# Side-chain substitutions in a minibinder against a Thermicanus DUF2507 protein

The target is a DUF2507 domain-containing protein from Thermicanus.

Target sequence: MSQSLIWFRTEVIPLFLEEYEAPLLYWIGKEIAKREKLNDFISLRLYFEKKGLGRLSIKKKEKDHILLLLHDSPTSSASAASVGTFSLECGLVTYAMEELFQQKGEGSVHWTDTQSESPSLEIKVAFLK

Starting binder sequence: NEDDLLDAVEELIDVFINGDASDPEEFIKALADFIEYLMDDDDDDDEEVFEELFELLEKNKDEFRKFLRKIMKSQ

Predicted starting complex, target first:
């Protein structure tokens, strides 16, 4: 991932989007996943690798949700990064999991290790209905 | 790929200036294009283009904020 993209996502987007950062990035992530046809976990993981977004793994699959881990994200090491920064990845993952399981879902993100300078992220997709 | 970056910036600004908040997909797609371009871009020095983008956003910040509020209320 380029330093220009890291700067844009961590410094520019929060400054101009403010409270709308998370919902807009989530929407944009779904749009990207749709046009890139990220319809399953393998295509999603390959996209993340190809674009330098980090390494995805499935942590746990339950009846009403799936948990994924994002490792080695260059953006997670940026001092200005927040959970809202990763609404982009959240949208990408949520779309792909909705397509894989043919169920509408709602994605959320949180840090898994807040003591690390480069913490891993957990992305949860909760399936509706 | 400075020409491709400039094209992406111009499309984003055009959507911002001339965009219809009742149809936000054009803005969403333009920003998605810009982000994917940056994902593929090498870490080259495009500082001049980013400075222009930042100046245009800051100059028009109130109009941009107004546009964003309309988008989010309509959705």
């Amino acid at each position: 991932m380029s330093q220009s993209l890291i700067w844009f996502r961590t410094e520019v987007i929060p400054l101009f989007l403010e409270e709308y950062e998370a919902p807009l990035l989530y929407w944009i992530g779904k749009e990207i996943a749709k046009r890139e046809k990220l319809n399953d976990f393998i295509s999603l993981r390959l996209y993340f690798e190809k674009k330098g977004l980090g390494r995805l793994s499935i942590k746990k699959k339950e009846k009403d949700h799936i948990l994924l881990l994002l490792h080695d994200s260059p953006t997670s090491s940026a001092s200005a990064a927040s959970v809202g920064t990763f609404s982009l990845e959240c949208g990408l993952v949520t779309y792909a999991m909705e397509e894989l399981f043919q169920q509408k879902g709602e994605g959320s993100v949180h840090w898994t290790d807040t003591q690390s300078e480069s913490p891993s992220l957990e992305i949860k997709v909760a399936f509706l209905k | 790929n400075e020409d491709d970056l400039l094209d992406a910036v111009e499309e984003l600004i055009d959507v911002f200036i001339n965009g219809d908040a009742s149809d936000p997909e054009e803005f969403i797609k333009a920003l998605a294009d810009f982000i994917e371009y940056l994902m593929d871009d090498d870490d080259d020095d495009d500082e001049e283009v980013f400075e222009e983008l930042f100046e245009l956003l800051e100059k028009n910040k109130d109009e941009f904020r107004k546009f964003l509020r309309k988008i989010m209320k309509s959705q």

All structures and outcomes here are computed, and none has been tested experimentally.

## Contacts along binder helices 2 and 3

Round 1 changes the binder's K to R at position 29, L to Y at 38, D to Y at 40 and R to K at 69. The original residues meet, respectively, target E31, S2/L5/F8, K51 (a salt bridge) and Y20. The modelled interface deteriorates sharply. Binder Y38 only grazes target L5, and binder Y40 hydrogen-bonds to target K51 without a countercharge. Poorer packing and the lost ion pair may both contribute.

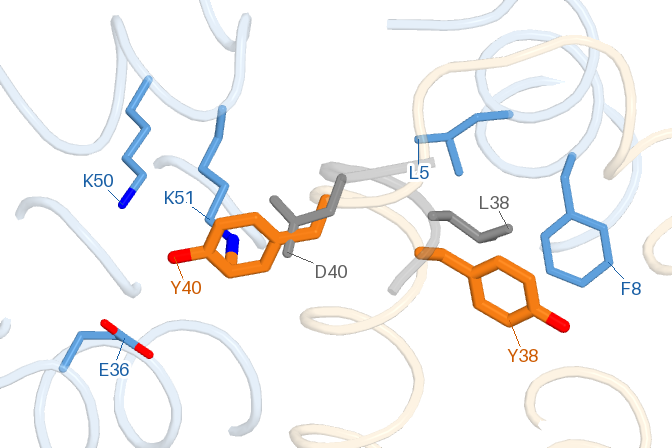
D to Y at 40 and L to Y at 38 near target L5, F8 and K51, with old side chains gray, new ones orange and target residues blue. Throughout, dashed lines are the polar contacts of just the one model drawn; the description keeps to bonds found in a majority of the models.

Round 2 substitutes P to A at position 24, E to I at 36, D to G at 44 and K to M at 61. Binder P24 touches target W27, while D44 and K61 are peripheral. Binder E36 bonds with target R35 and Y47 and packs on target I32, but lies near the like-charged target E36. The predicted effect is negative. Binder I36 retains only the I32 contact, so lost polar bonds may outweigh the relieved repulsion.

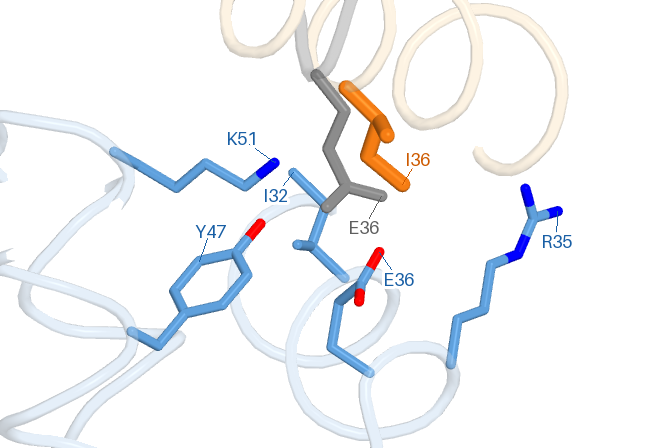
E to I at 36, with target I32, R35, E36 and Y47.

Round 3 alters helix 3: E to L at position 58, F to H at 64 and L to R at 68. The old residues respectively graze target F16, cover F16/L17 and pack on L17/Y20. This is predicted to destabilize the complex. Binder H64 loses target L17, although binder R68 gains a salt bridge to target E18. Polar groups may sit poorly on this largely hydrophobic patch.

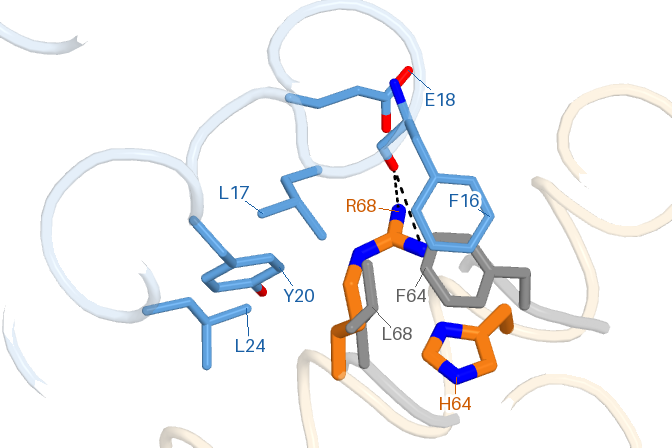
L to R at 68 and F to H at 64, beside target F16, L17, E18 and Y20.

Round 4 combines L to F at position 38, F to A at 64, R to L at 69 and M to Y at 72, replacing residues against target S2/L5/F8, F16/L17, Y20 and Y20/P23/L24. A large predicted loss follows. Binder F38 reaches only target L5, while the helix 3 substitutions give up target L17, L24 and some Y20 packing. Thinner contact at several sites is a plausible cause.

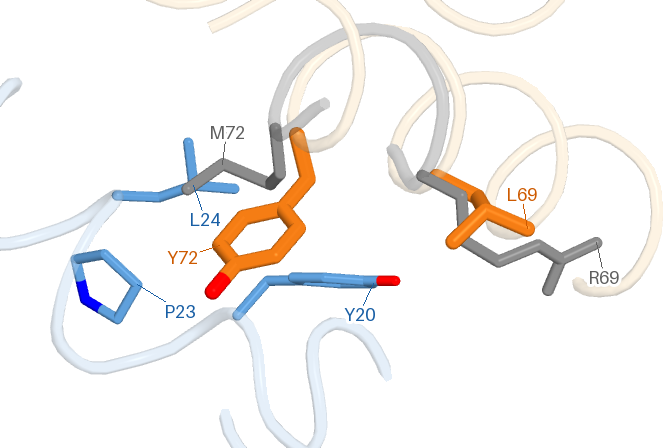
M to Y at 72 and R to L at 69, near target Y20, P23 and L24.

Round 5 makes I to V at position 28, L to F at 38, M to L at 39 and R to Q at 65. Binder I28 touches target W27/I28/E31, binder L38 meets target S2/L5/F8, binder M39 meets target L5/K51/L53, and binder R65 pairs with target E18 and E19. The modelled interface improves, and this variant becomes the incumbent, with all four substitutions carried forward. Binder F38 now spans target L5, F8 and R9, and binder Q65 trades salt bridges for hydrogen bonds to the target backbone at L15 and F16. Either may help, though round 4 shows that F38 is no guarantee.

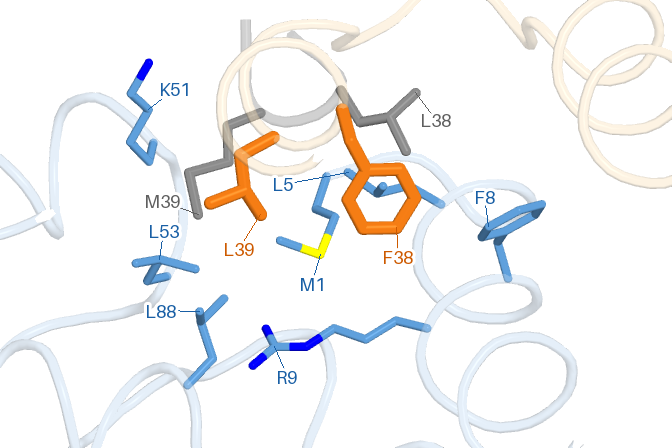
M to L at 39 and L to F at 38, with target L5, F8, R9, K51 and L53.

## The faces around target F8 and R35

Round 6 tries P to E at position 24, E to L at 36, E to N at 47 and F to V at 50. In the incumbent these positions touch target W27, bond with R35/Y47, graze S4 and pack on S4/L5/F8. The predicted effect is strongly negative, with no reliable binding geometry. New contacts cannot be read, but leucine cannot make polar bonds and valine may be too short to reach target F8.

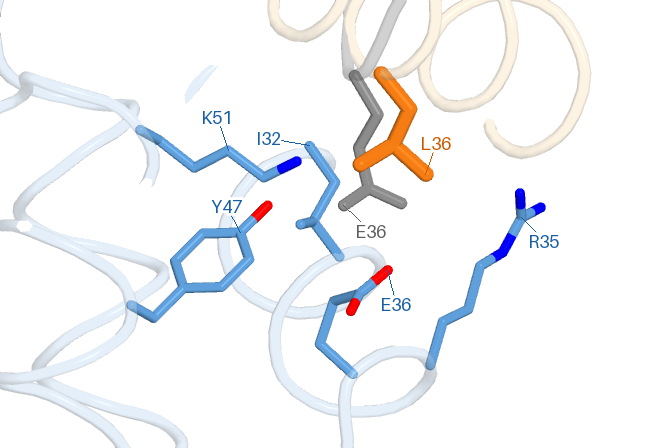
E to L at 36, by target I32, R35 and Y47.

Round 7 introduces F to E at position 38, E to Q at 47 and F to M at 64. The rings rest on target L5/F8/R9 and F16/L17, and binder E47 skims target S4. The result is a predicted loss. Binder E38 keeps only target L5, and binder M64 finds no lasting partner. A carboxylate probably suits the nonpolar L5/F8 surface poorly, even with target R9 nearby.

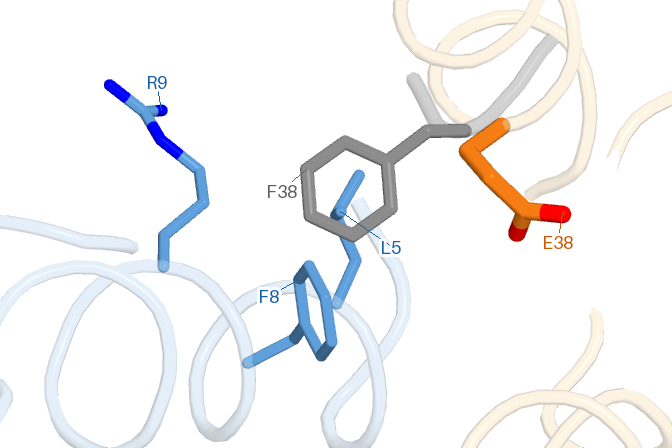
F to E at 38, against target L5, F8 and R9.

Round 8 changes E to Q at position 36, E to M at 58 and F to A at 64. Binder E36 pairs with target R35 but crowds target E36, binder E58 grazes target F16, and binder F64 covers target F16/L17. The set is predicted to stabilize the complex, and all three enter the incumbent. Binder Q36 hydrogen-bonds to both target R35 and E36, plausibly replacing repulsion with attraction. Binder M58 packs on target L15 and F16, and the binder's own F16 now meets target F16, perhaps using room freed at 64.

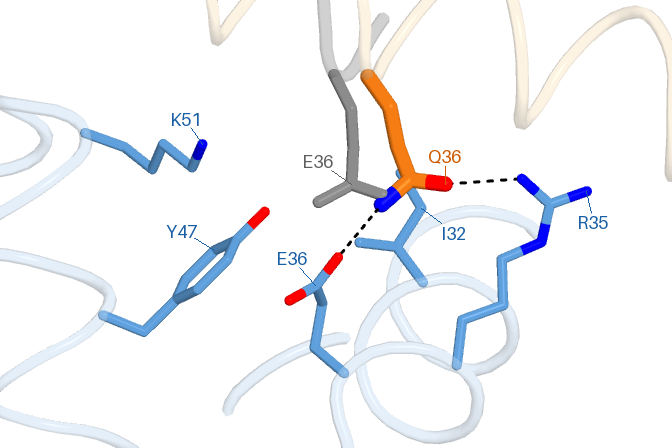
E to Q at 36, with target I32, R35 and E36.

Round 9 substitutes L to R at position 31, F to Y at 34, L to R at 39 and L to I at 57, where the binder packs on target L24/I28, F8, L88 and F8/F16. The modelled interface deteriorates severely, and the binder cannot be placed with confidence. Burying arginines against aliphatic side chains is the likeliest cost.

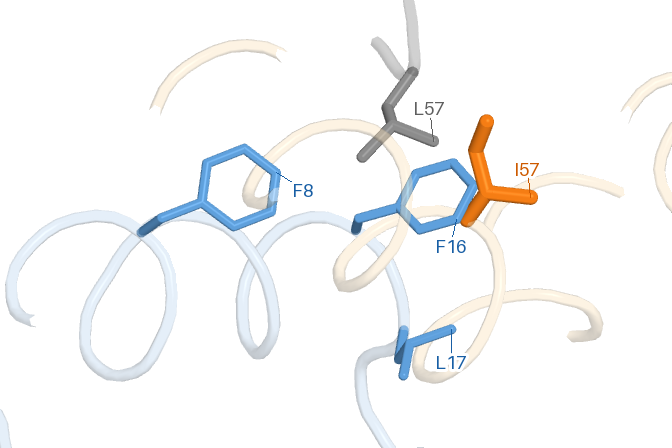
L to I at 57, laid onto the incumbent's pose beside target F8, F16 and L17.

Round 10 makes L to F at position 31, F to L at 50 and I to V at 71. The existing side chains contact target L24/I28, S4/L5/F8 and W27. The predicted effect is neutral, and the incumbent stays. All three keep their partners, and binder F31 adds target L17, suggesting some latitude in hydrophobic shape.

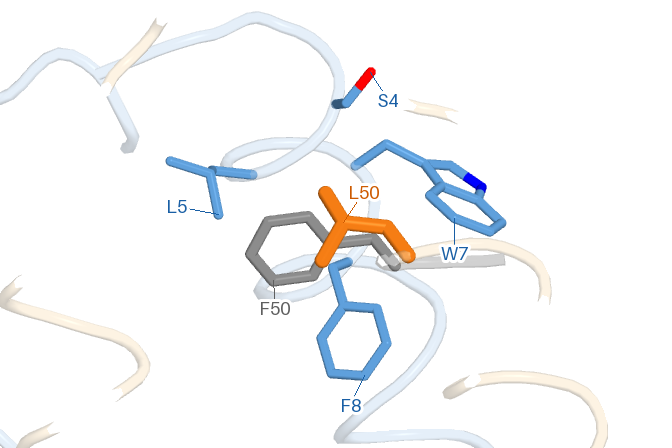
F to L at 50, with target S4, L5 and F8.

Round 11 brings F to V at position 16 in helix 1, F to H at 38, D to E at 40 and E to S at 51. These positions touch target F16, cover L5/F8/R9, pair with K51 and brush W7. The predicted loss is large. Binder E40 preserves the salt bridge, but binder V16 loses target F16 and binder H38 loses target R9. Reduced hydrophobic burial is a likely explanation.

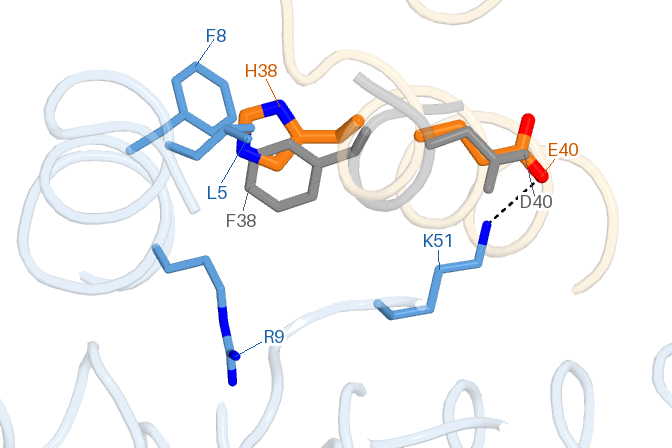
F to H at 38 and D to E at 40, near target L5, F8, R9 and K51.

Round 12 tests I to A at position 35, F to K at 38 and D to Y at 43. Binder I35 sits among target I28, I32 and L88, binder F38 covers target L5/F8/R9, and binder D43 skirts target S2. This is predicted to destabilize the complex greatly. Binder A35 scarcely reaches the target, while K38 and Y43 make no steady contact, apparently leaving hydrophobic sites underfilled.

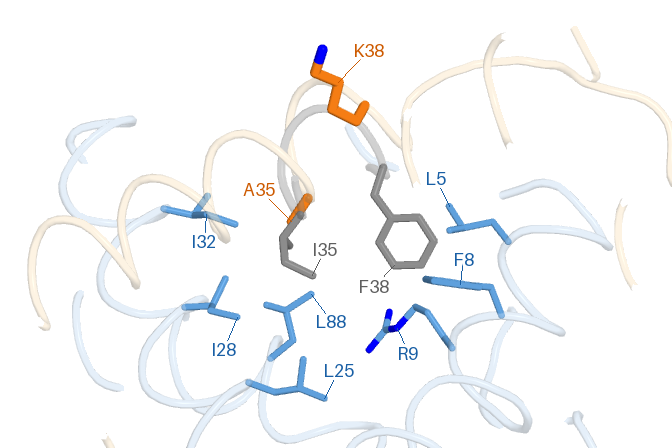
I to A at 35 and F to K at 38, with target L5, F8, I28, I32 and L88.

Round 13 changes Q to K at position 36, F to H at 38, K to H at 61 and M to E at 72. The incumbent residues hydrogen-bond to target R35/E36, pack on L5/F8/R9, form a salt bridge with E18 and rest on Y20/P23. The predicted effect is heavily negative, and no dependable pose emerges. Binder K36 might repel target R35, and a mostly neutral H61 would pair poorly with target E18.

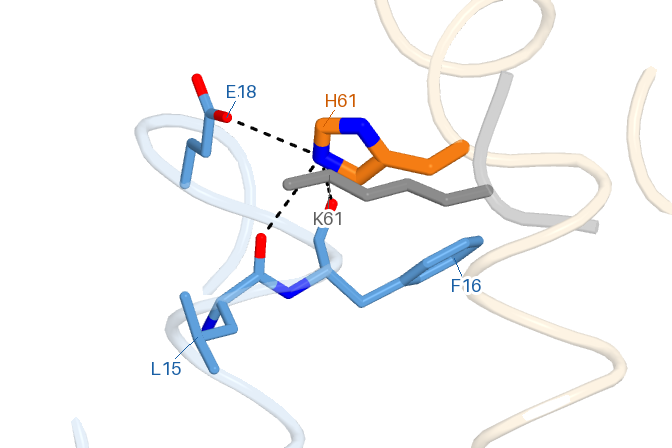
K to H at 61, near target L15, F16 and E18.

Round 14 makes D to E at position 33, Q to E at 36 and A to V at 64. Binder D33 forms a salt bridge with target R35, binder Q36 bonds to target R35/E36, and binder A64 touches target F16. The modelled interface deteriorates markedly. Binder E33 loses the salt bridge, while binder E36 regains its own along with the like-charge neighbour. Binder F34 and F38 also leave target F8, so repulsion may be only part of the cause.

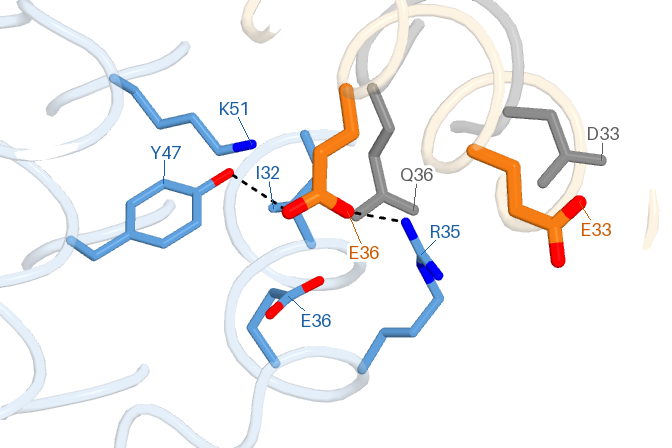
Q to E at 36 and D to E at 33, around target R35, E36 and Y47.

## The W27 to I32 surface and its neighbours

Round 15 combines F to Y at position 16, K to T at 29, A to I at 32 and L to K at 39. Binder F16 and L39 pack on target F16 and L88, while binder K29 and A32 lie loosely by target R35. A large predicted loss results, without a trustworthy pose. As in round 9, a charge at 39 may be hard to bury.

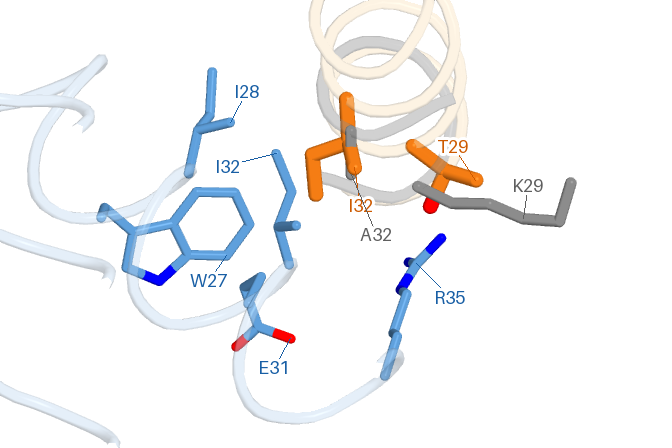
A to I at 32 and K to T at 29, near target I28, E31, I32 and R35.

Round 16 substitutes P to A at position 24, L to R at 31, F to Q at 34 and L to N at 68, whose partners are target W27, L24/I28, F8 and Y20. The predicted effect is strongly negative, leaving the binder's placement uncertain. Putting polar groups at three hydrophobic sites probably removes much of the drive to associate.

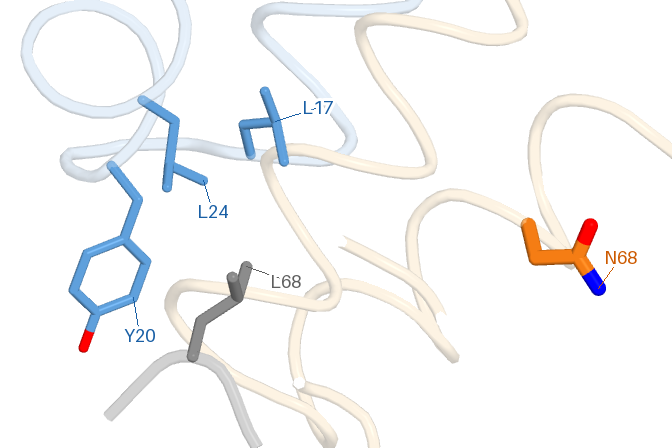
L to N at 68, laid onto the incumbent's pose by target L17, Y20 and L24.

Round 17 tries D to E at position 46, F to W at 50, L to K at 57 and M to F at 58. The old residues graze target S4 and pack on S4/L5/F8, F8/F16 and L15/F16. The modelled interface deteriorates drastically, yielding no credible arrangement. Lysine between target F8 and F16 is a chemical suspect, though it is not tested alone.

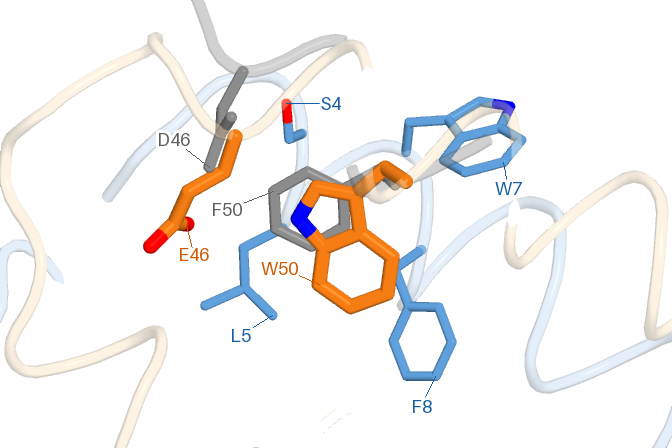
F to W at 50 and D to E at 46, with target S4, L5, W7 and F8.

Round 18 changes V to M at position 28, F to L at 38, D to H at 43 and M to Q at 72, which respectively meet target W27/E31, L5/F8/R9, S2 (faintly) and Y20/P23. Predicted stability is essentially unchanged, so the incumbent is retained. Binder L38 still covers target L5 and F8, and binder Q72 keeps target Y20. This suggests that position 38 needs hydrophobicity more than a ring.

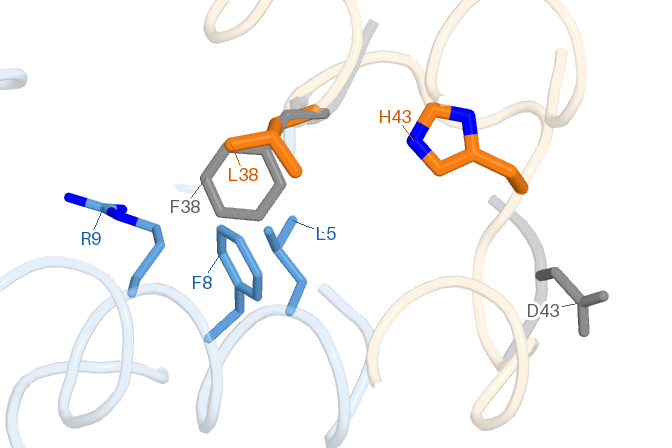
F to L at 38 and D to H at 43, near target L5, F8 and R9.

Round 19 makes V to Y at position 28, A to Y at 32, F to W at 50 and Q to W at 75. Binder V28 and Q75 touch target W27, binder A32 skims target I28/I32/R35, and binder F50 covers target S4/L5/F8. The outcome is a predicted loss. Binder Y32 and W75 extend their packing and W50 keeps its partners, but binder D33 loses its salt bridge and binder I35 leaves target I32. The added bulk may displace established contacts.

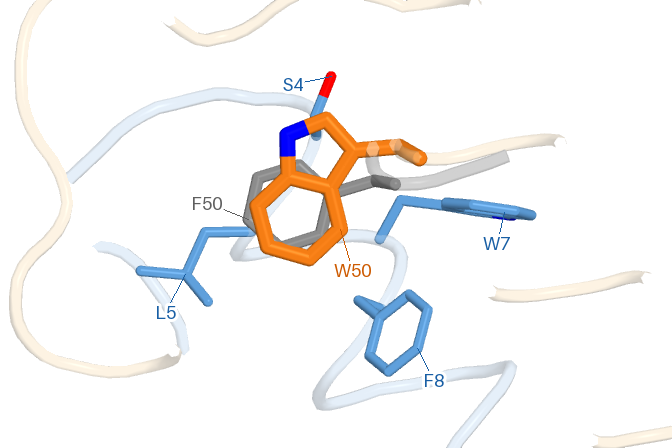
F to W at 50, against target S4, L5, W7 and F8.

## The complex as a whole

The best design is the round 8 variant, which includes the round 5 substitutions. Its interface is confidently modelled and represents a large predicted gain over the start.

Final binder sequence: NEDDLLDAVEELIDVFINGDASDPEEFVKALADFIQYFLDDDDDDDEEVFEELFELLMKNKDEAQKFLRKIMKSQ

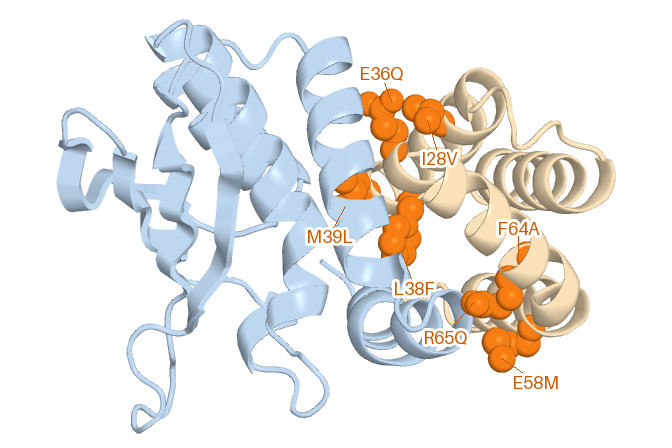
The final complex, with the target pale blue, the binder pale orange and side chains that differ from the start as orange spheres.

Since substitutions always come in groups, preferences at single positions are inferences. The predictions favor a broad hydrophobic face. Binder F34, F or L at 38 and 50, and L57 surround target F8. Binder F16, L57 and M58 cover target F16, with alanine sufficient at 64 in that setting. Binder L or F at 31, I35 and L39 fill the surface of target L24, I28, I32 and L88, while binder L68 rests on target Y20.

At the rim, the predictions favor matched polar groups: binder D33 with target R35, a neutral amide at 36 between target R35 and E36, binder D40 with target K51, binder K61 with target E18, and binder Q65 against the target backbone. They disfavor charged or polar side chains at 31, 34, 38, 39, 57 and 68, truncation at 35, an aliphatic or charged residue at 36, and several bulky aromatics added at once.